Interviewer: The target is peptide methionine sulfoxide reductase MsrB, with this sequence: MERLDLSETEWRKRLSPEQYHVLREAGTERAFSGMYNDNKADGLYRCAGCQLELFDSADKYDSGSGWPSFTRPVEEDRVSNHRDTSHGMVRVETRCARCDGHLGHVFPDGPPPTGLRYCMNSVSLDFKSRETRPA

The starting design is a 67-residue minibinder: DKIAEEITEDFIEKRKNGDMEKFYEKVEKDEEIRRFFEALGVYDGYAIYYVMKLFAKELLEKRKLNQ

Folding the sequences together gives this model.
Amino acid sequence: MERLDLSETEWRKRLSPEQYHVLREAGTERAFSGMYNDNKADGLYRCAGCQLELFDSADKYDSGSGWPSFTRPVEEDRVSNHRDTSHGMVRVETRCARCDGHLGHVFPDGPPPTGLRYCMNSVSLDFKSRETRPA
Amino acid sequence: DKIAEEITEDFIEKRKNGDMEKFYEKVEKDEEIRRFFEALGVYDGYAIYYVMKLFAKELLEKRKLNQ
């Protein structure tokens, strides 16, 4: 997979301030504030920074956490997972595999079949509906 | 710990009733609750939710054994 490696100055030009804070500075959006938290539409969630397809709505579930939650990525190579011990507790950060943008964290408290909860920031995602019809 | 159980009960109730936004607000505003999470090294909403699920699981299992 071809990587997208831009300067932070270029990222600031391409991203809104909120998107930059999440994708490039590893920020977290406020619980229940994200536009996709309650999104039940059928489609694909792409990286807001580089448009790589990351998650499918078929793998989305209602965790009750206040953030969009998925049981798996569309493919294992679309995300990279990194240990994060910065706050005294071990967490696994999930980043976009193409642009290295921060997406959220994955936890082992998800439902079958994976047992995983990919807890993602809506601000880091760009949803594309699978169904397209003439208006 | 009594405070841990009280916080966990509140989490269970609010999660069940769809009131998690109010739970997070309470954590922000209540100094005693904030200190509880700080003592655990927990400083963000992702970690709060995960930790509370662990505490809830343990509490509910403990109550089943005491039946």

How does it sit on the target?

Designer: The prediction cannot place it with any confidence, so there are no dependable contacts to describe. All the structures and outcomes we discuss are computed, and none is measured.

Interviewer: The first trial is Y to L at position 50, in the binder's fourth helix. What happens?

Designer: Y50 has no reliable partner on the target, and the mutation is predicted to be deleterious. With leucine in place of the aromatic ring, the binder's position is still uncertain, so contacts cannot explain the loss.

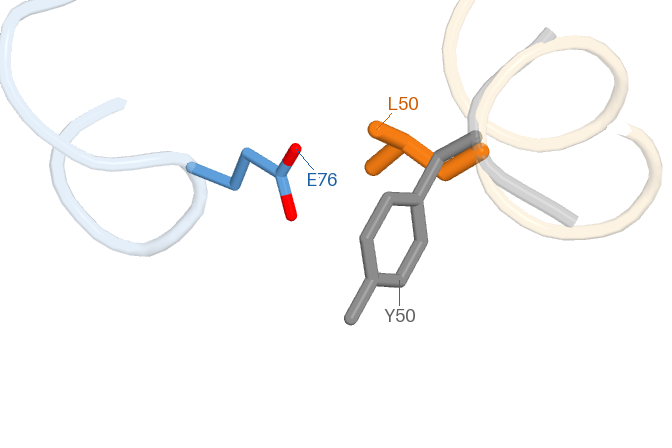
Y to L at position 50 near target E76, with the old binder overlaid on the new pose, the old side chain gray, the new one orange and target residues blue. The close-ups each come from a single predicted structure, whose polar contacts are dashed; the text goes by what most predictions agree on, which may be fewer bonds.

Interviewer: What about Y to W at position 24, in the second helix?

Designer: The contacts of Y24 are equally uncertain. Predicted affinity falls relative to the starting design. The larger ring system yields no settled pose, and the cause is unclear.

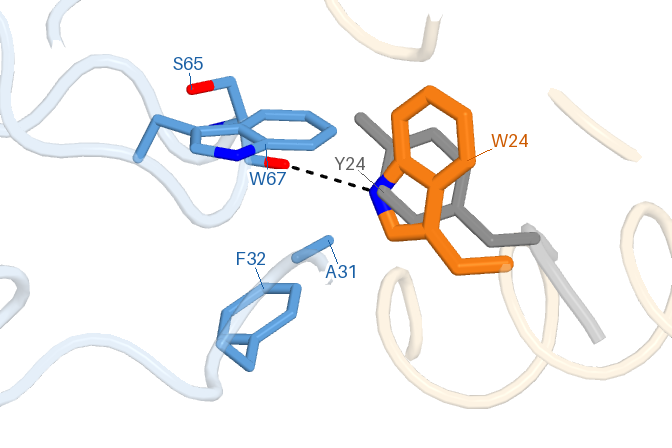
Y to W at position 24, with target A31, F32, S65 and W67.

Interviewer: And G to N at position 41, in a binder loop?

Designer: G41 has no contacts I can trust. The mutation is predicted to be neutral, and it is not kept. Adding a small polar side chain leaves the placement unresolved.

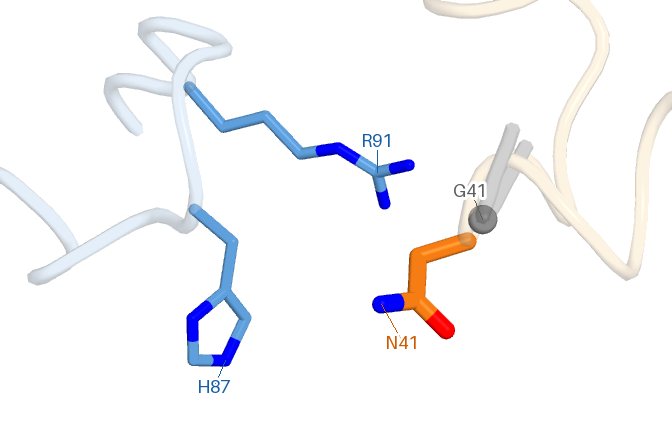
G to N at position 41, with target H87 and R91.

Interviewer: How does G to V at position 41 compare?

Designer: It replaces the same unplaced glycine, and it gives a poorer predicted binder than the start, again with no clear pose. Since asparagine is tolerated, the loop may need a backbone shape that beta-branched valine adopts poorly, but that is an inference from general chemistry.

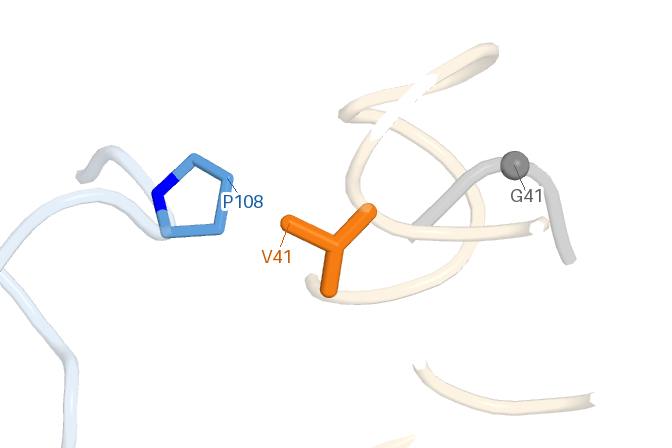
G to V at position 41 near target P108, with the old binder overlaid on the new pose.

Interviewer: Back in the second helix, what does E to W at position 21 do?

Designer: E21 cannot be assigned a partner in the starting design. The calculation disfavors the mutation. Trading a charge for a large aromatic surface leaves the binder without a defined position, so I have no structural explanation.

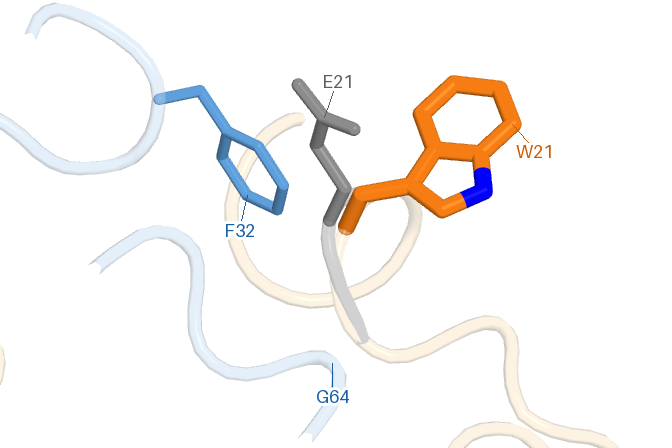
E to W at position 21 near target F32 and G64, with the old binder overlaid on the new pose.

Interviewer: Next is Y to M at position 46, in the fourth helix.

Designer: Y46 also has no dependable contacts. Predicted affinity rises sharply, and this variant becomes the running best. The binder now has a defined pose, with M46 nestled among target T28, W67, G104, F107, C119, M120 and N121. A slim, flexible side chain probably enters a pocket that cannot accommodate tyrosine's rigid ring. That would suit an enzyme whose job is to reduce oxidized methionine.

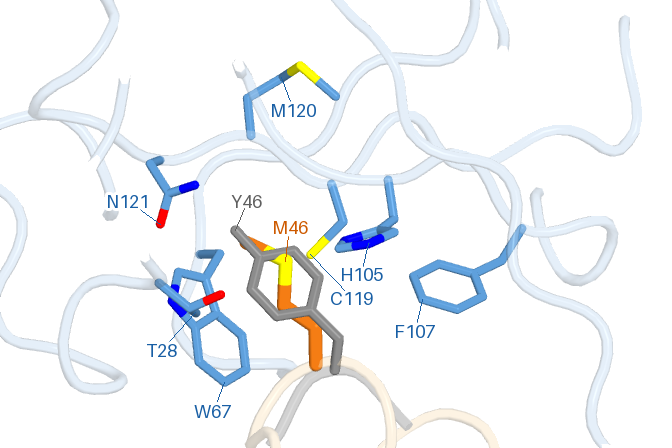
Y to M at position 46, with target T28, W67, H105, F107, C119, M120 and N121.

Interviewer: With M46 carried forward, what comes of D to W at position 44?

Designer: D44 lies in the loop just before the fourth helix and rests against target T28. The mutation is predicted to be strongly deleterious, and the binder can no longer be placed reliably. Tryptophan may be too bulky so near the pocket, or aspartate may be needed to stabilize the start of the helix.

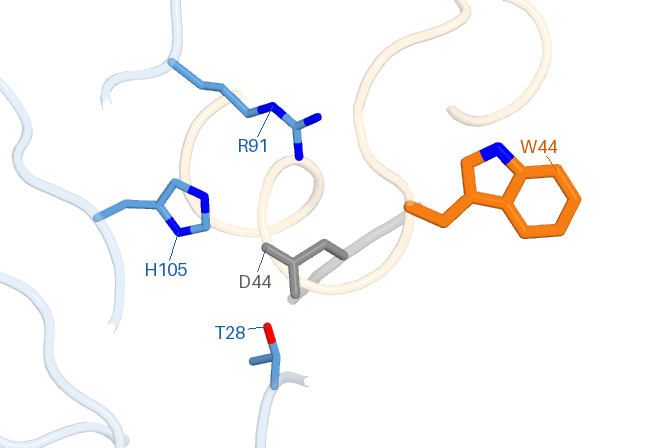
D to W at position 44, overlaid on the earlier design's pose, with target T28, R91 and H105.

Interviewer: What about Y to D at position 49, in the fourth helix?

Designer: Y49 hydrogen-bonds to the backbone of target S63 and lies against G64, S65 and R117. The variant is a far poorer predicted binder than the running best. D49 still touches target S65 and forms a salt bridge with R117, while binder R15 gains a hydrogen bond to the target's S63 backbone. However, binder Y24 loses its packing against target S65, and binder M46 loses target F107. The ring probably helps seat the wider interface, and a new charge pair does not appear to compensate.

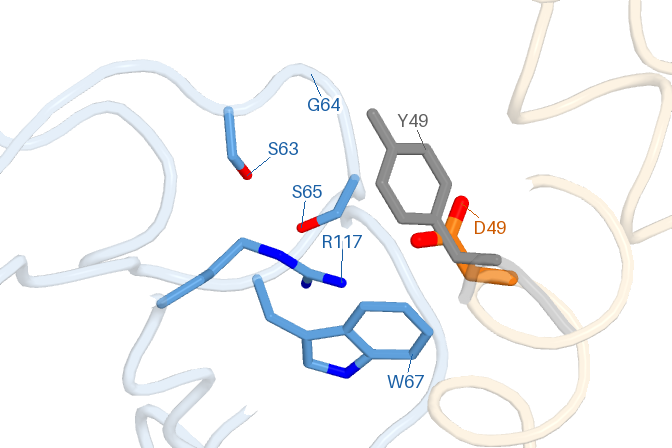
Y to D at position 49, with target S63, G64, S65, W67 and R117.

Interviewer: And D to Y at position 44?

Designer: This again removes the loop aspartate that touches target T28. Predicted affinity falls steeply, and the pose becomes uncertain. Both aromatic replacements add bulk and remove a charge, so I cannot say which change matters more.

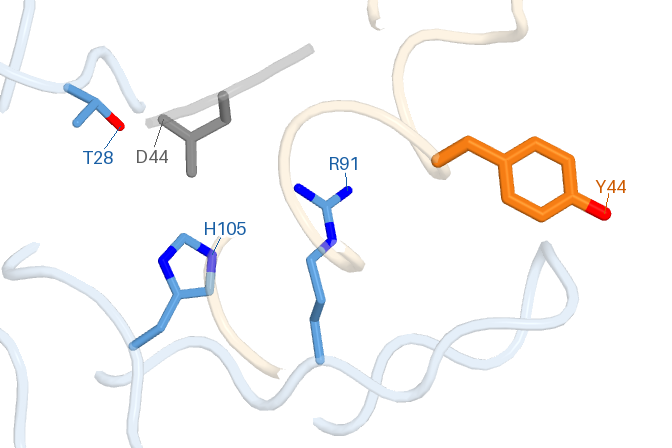
D to Y at position 44, overlaid on the earlier design's pose, with target T28, R91 and H105.

Interviewer: What happens next door, with Y to R at position 43?

Designer: Y43 is in the same loop but makes no consistent contact with the target. The mutation is predicted to be neutral, so the running best stands. Arginine finds no lasting partner either, which may be why the swap matters so little.

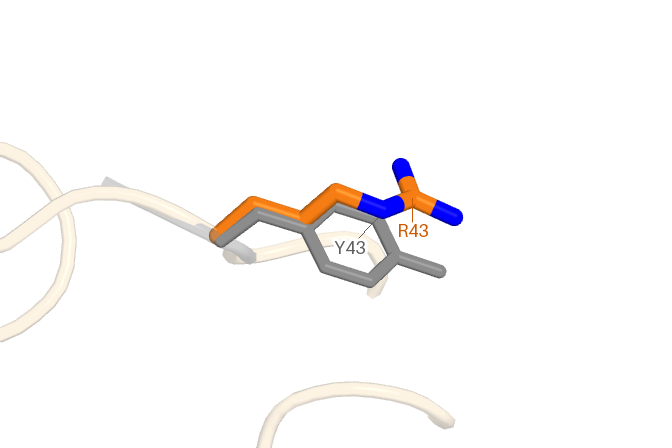
Y to R at position 43, with no target residue near enough to draw.

Interviewer: How about A to D at position 47, in the fourth helix?

Designer: A47 touches target M89. The mutation is predicted to be beneficial, and it joins M46 in the running best. D47 keeps the contact with target M89 and also reaches R91, lying against it and forming a salt bridge. The likely gain is a complementary charge added without sacrificing the existing packing.

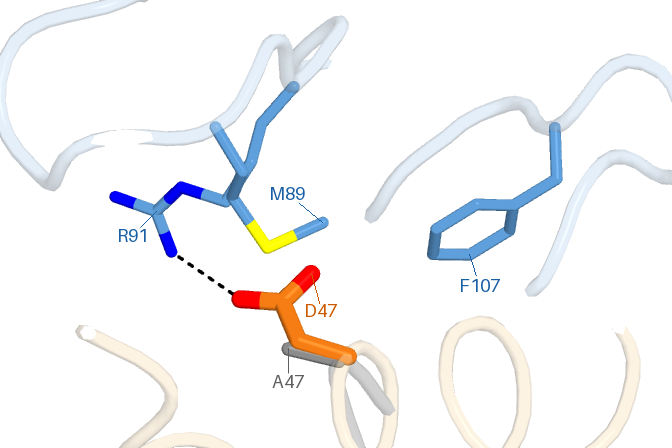
A to D at position 47, with target M89, R91 and F107.

Interviewer: On that new background, what does Y to R at position 43 do?

Designer: The loop tyrosine still has no regular partner, and predicted affinity is again about level. R43 does not engage the target here either, so tyrosine stays.

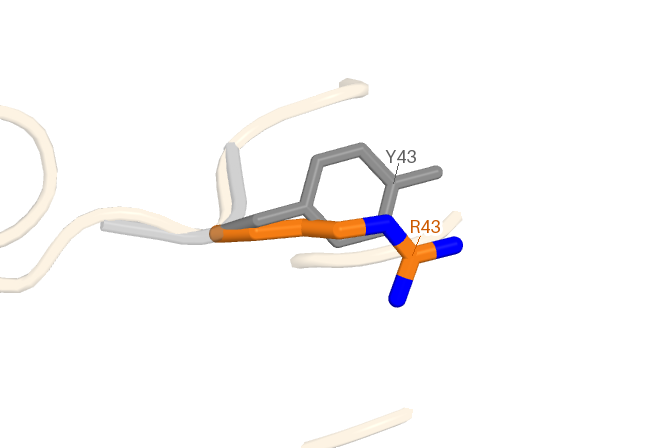
Y to R at position 43, with no target residue within drawing range.

Interviewer: What about Y to F at position 49?

Designer: Y49 has its hydrogen bond to the target's S63 backbone, along with its packing against G64, S65 and R117. The calculation has no real preference, and Y49 is retained. Phenylalanine gives up the hydrogen bond but preserves that packing. Set beside the large loss with aspartate, this suggests that the ring matters much more than the hydroxyl.

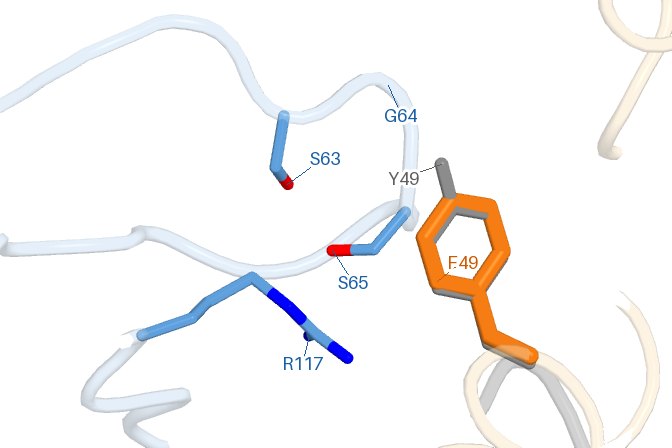
Y to F at position 49, with target S63, G64, S65 and R117.

Interviewer: In the first helix, what comes of A to L at position 4?

Designer: A4 has no persistent contact with the target. The mutation is predicted to be neutral and is not carried forward. Leucine makes none either, so its extra hydrophobic surface presumably adds nothing to the interface.

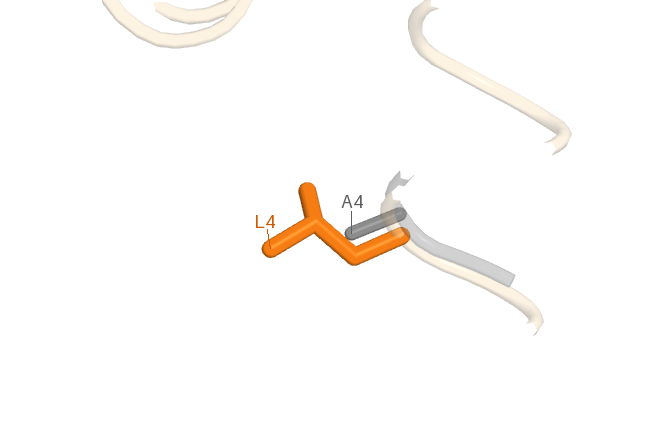
A to L at position 4, with no target residue close enough to show.

Interviewer: And L to R at position 65, toward the end of the fourth helix?

Designer: L65 is not a regular part of the interface. Predicted affinity hardly moves, leaving the running best as it is. Arginine picks up no stable interaction, probably because the target offers no partner for its charge here.

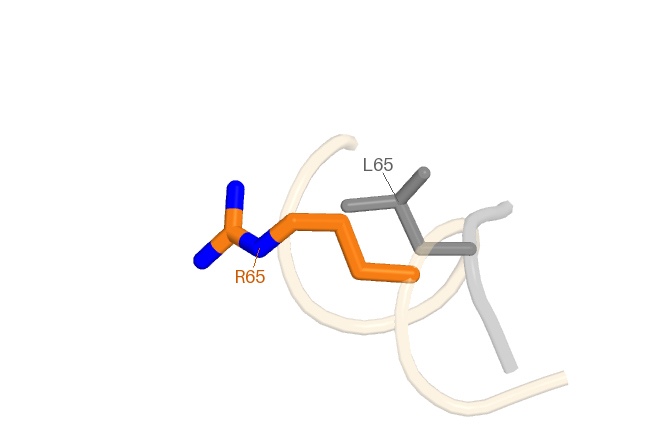
L to R at position 65, with no target residue near enough to appear.

Interviewer: What does F to K at position 55 do, in the same helix?

Designer: F55 also lacks a consistent target partner. The variant is neither a better nor a poorer predicted binder, and F55 stays. Lysine likewise remains out of steady contact. Even a drastic change of chemistry seems to matter little there, though this does not establish its effect on the binder's own stability.

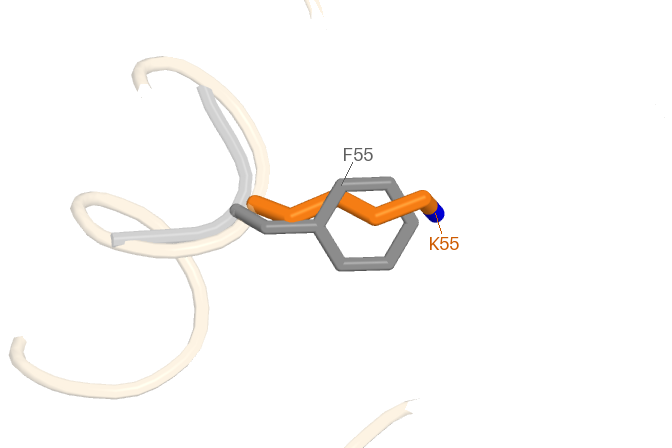
F to K at position 55, with no target residue close enough to draw.

Interviewer: How about G to Q at position 45, at the start of that helix?

Designer: G45 only grazes target W67. The mutation is predicted to be neutral and is not adopted. Q45 lies against target W67 and hydrogen-bonds to the backbone of A31, but binder M46 loses contact with target G104 and M120. Gains at the rim of the pocket may be cancelled by a looser fit inside it.

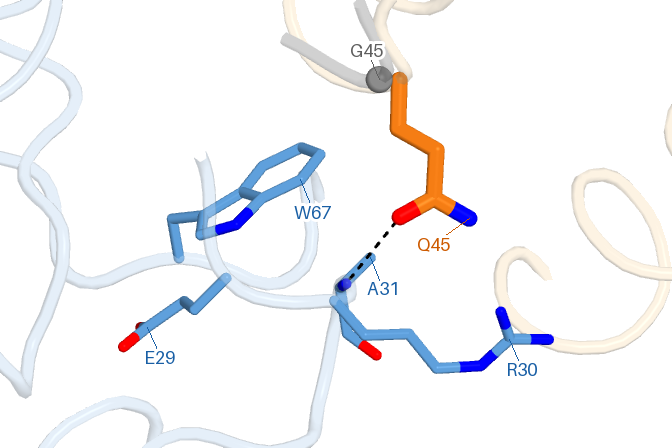
G to Q at position 45, with target E29, R30, A31 and W67.

Interviewer: And M to Q at position 46?

Designer: In the running best, M46 sits among target T28, W67, G104, F107, C119 and M120. Predicted affinity is about the same, so methionine stays. Q46 still packs against target T28, W67, F107 and C119, and it adds hydrogen bonds to the backbones of H105 and C119 and to the H105 side chain. These may offset the lost packing and the cost of burying an amide. Glutamine and methionine are both unbranched and similar in length, so shape may count for more here than hydrophobicity alone.

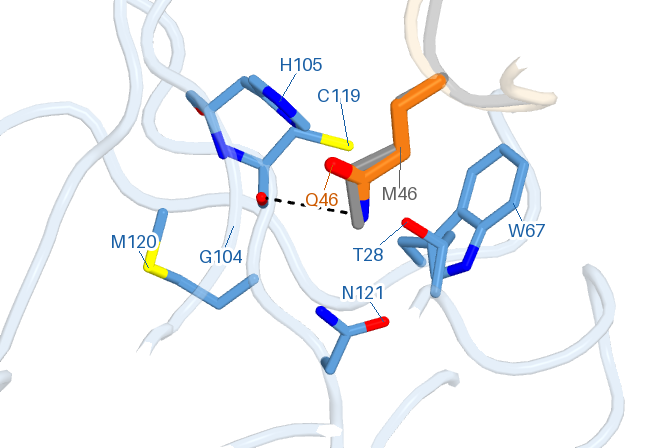
M to Q at position 46, with target T28, W67, G104, H105, C119, M120 and N121.

Interviewer: Which design comes out best overall?

Designer: The one that combines Y to M at position 46 with A to D at position 47. It is a far better predicted binder than the start, and its interface is modelled with confidence. Its sequence is: DKIAEEITEDFIEKRKNGDMEKFYEKVEKDEEIRRFFEALGVYDGMDIYYVMKLFAKELLEKRKLNQ

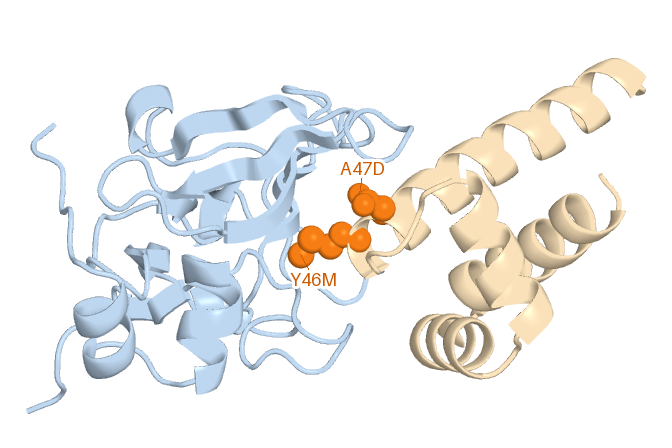
The whole final complex, with the target pale blue, the binder pale orange and the side chains that differ from the start as orange spheres.

Interviewer: So what does this target want from a binder?

Designer: Above all, the predictions favor a slender, flexible side chain at binder position 46, methionine or glutamine, in the pocket lined by target W67, F107 and C119. Around it they favor aspartate at 47 to pair with target R91, an aromatic ring at 49 against target G64, S65 and R117, and aspartate at 44, which hydrogen-bonds to target T28 in the final model.

Other contacts complete that model, though the trials say less about what they require. From the binder's second helix, M20 and E21 touch target F32, Y24 lies against target A31, F32, S65 and W67, and E28 pairs with target R30. From the fourth helix, Y50 meets target F107, P108 and D109, V51 touches target M89, and K53 forms a salt bridge with target D109, although it sits near the like charge of R117.

Interviewer: And what should a design avoid?

Designer: The predictions strongly disfavor tyrosine at binder position 46, large aromatics at 44 and aspartate in place of the ring at 49. Leucine at 50, tryptophan at 21 or 24 and valine at 41 are also disfavored, though only tested before the binder has a defined pose. Mutations at 4, 43, 55 and 65, which lack lasting target contacts, make little difference. What the predictions favor is a well-fitted pocket residue, with polar contacts added around it only where they preserve the packing already there.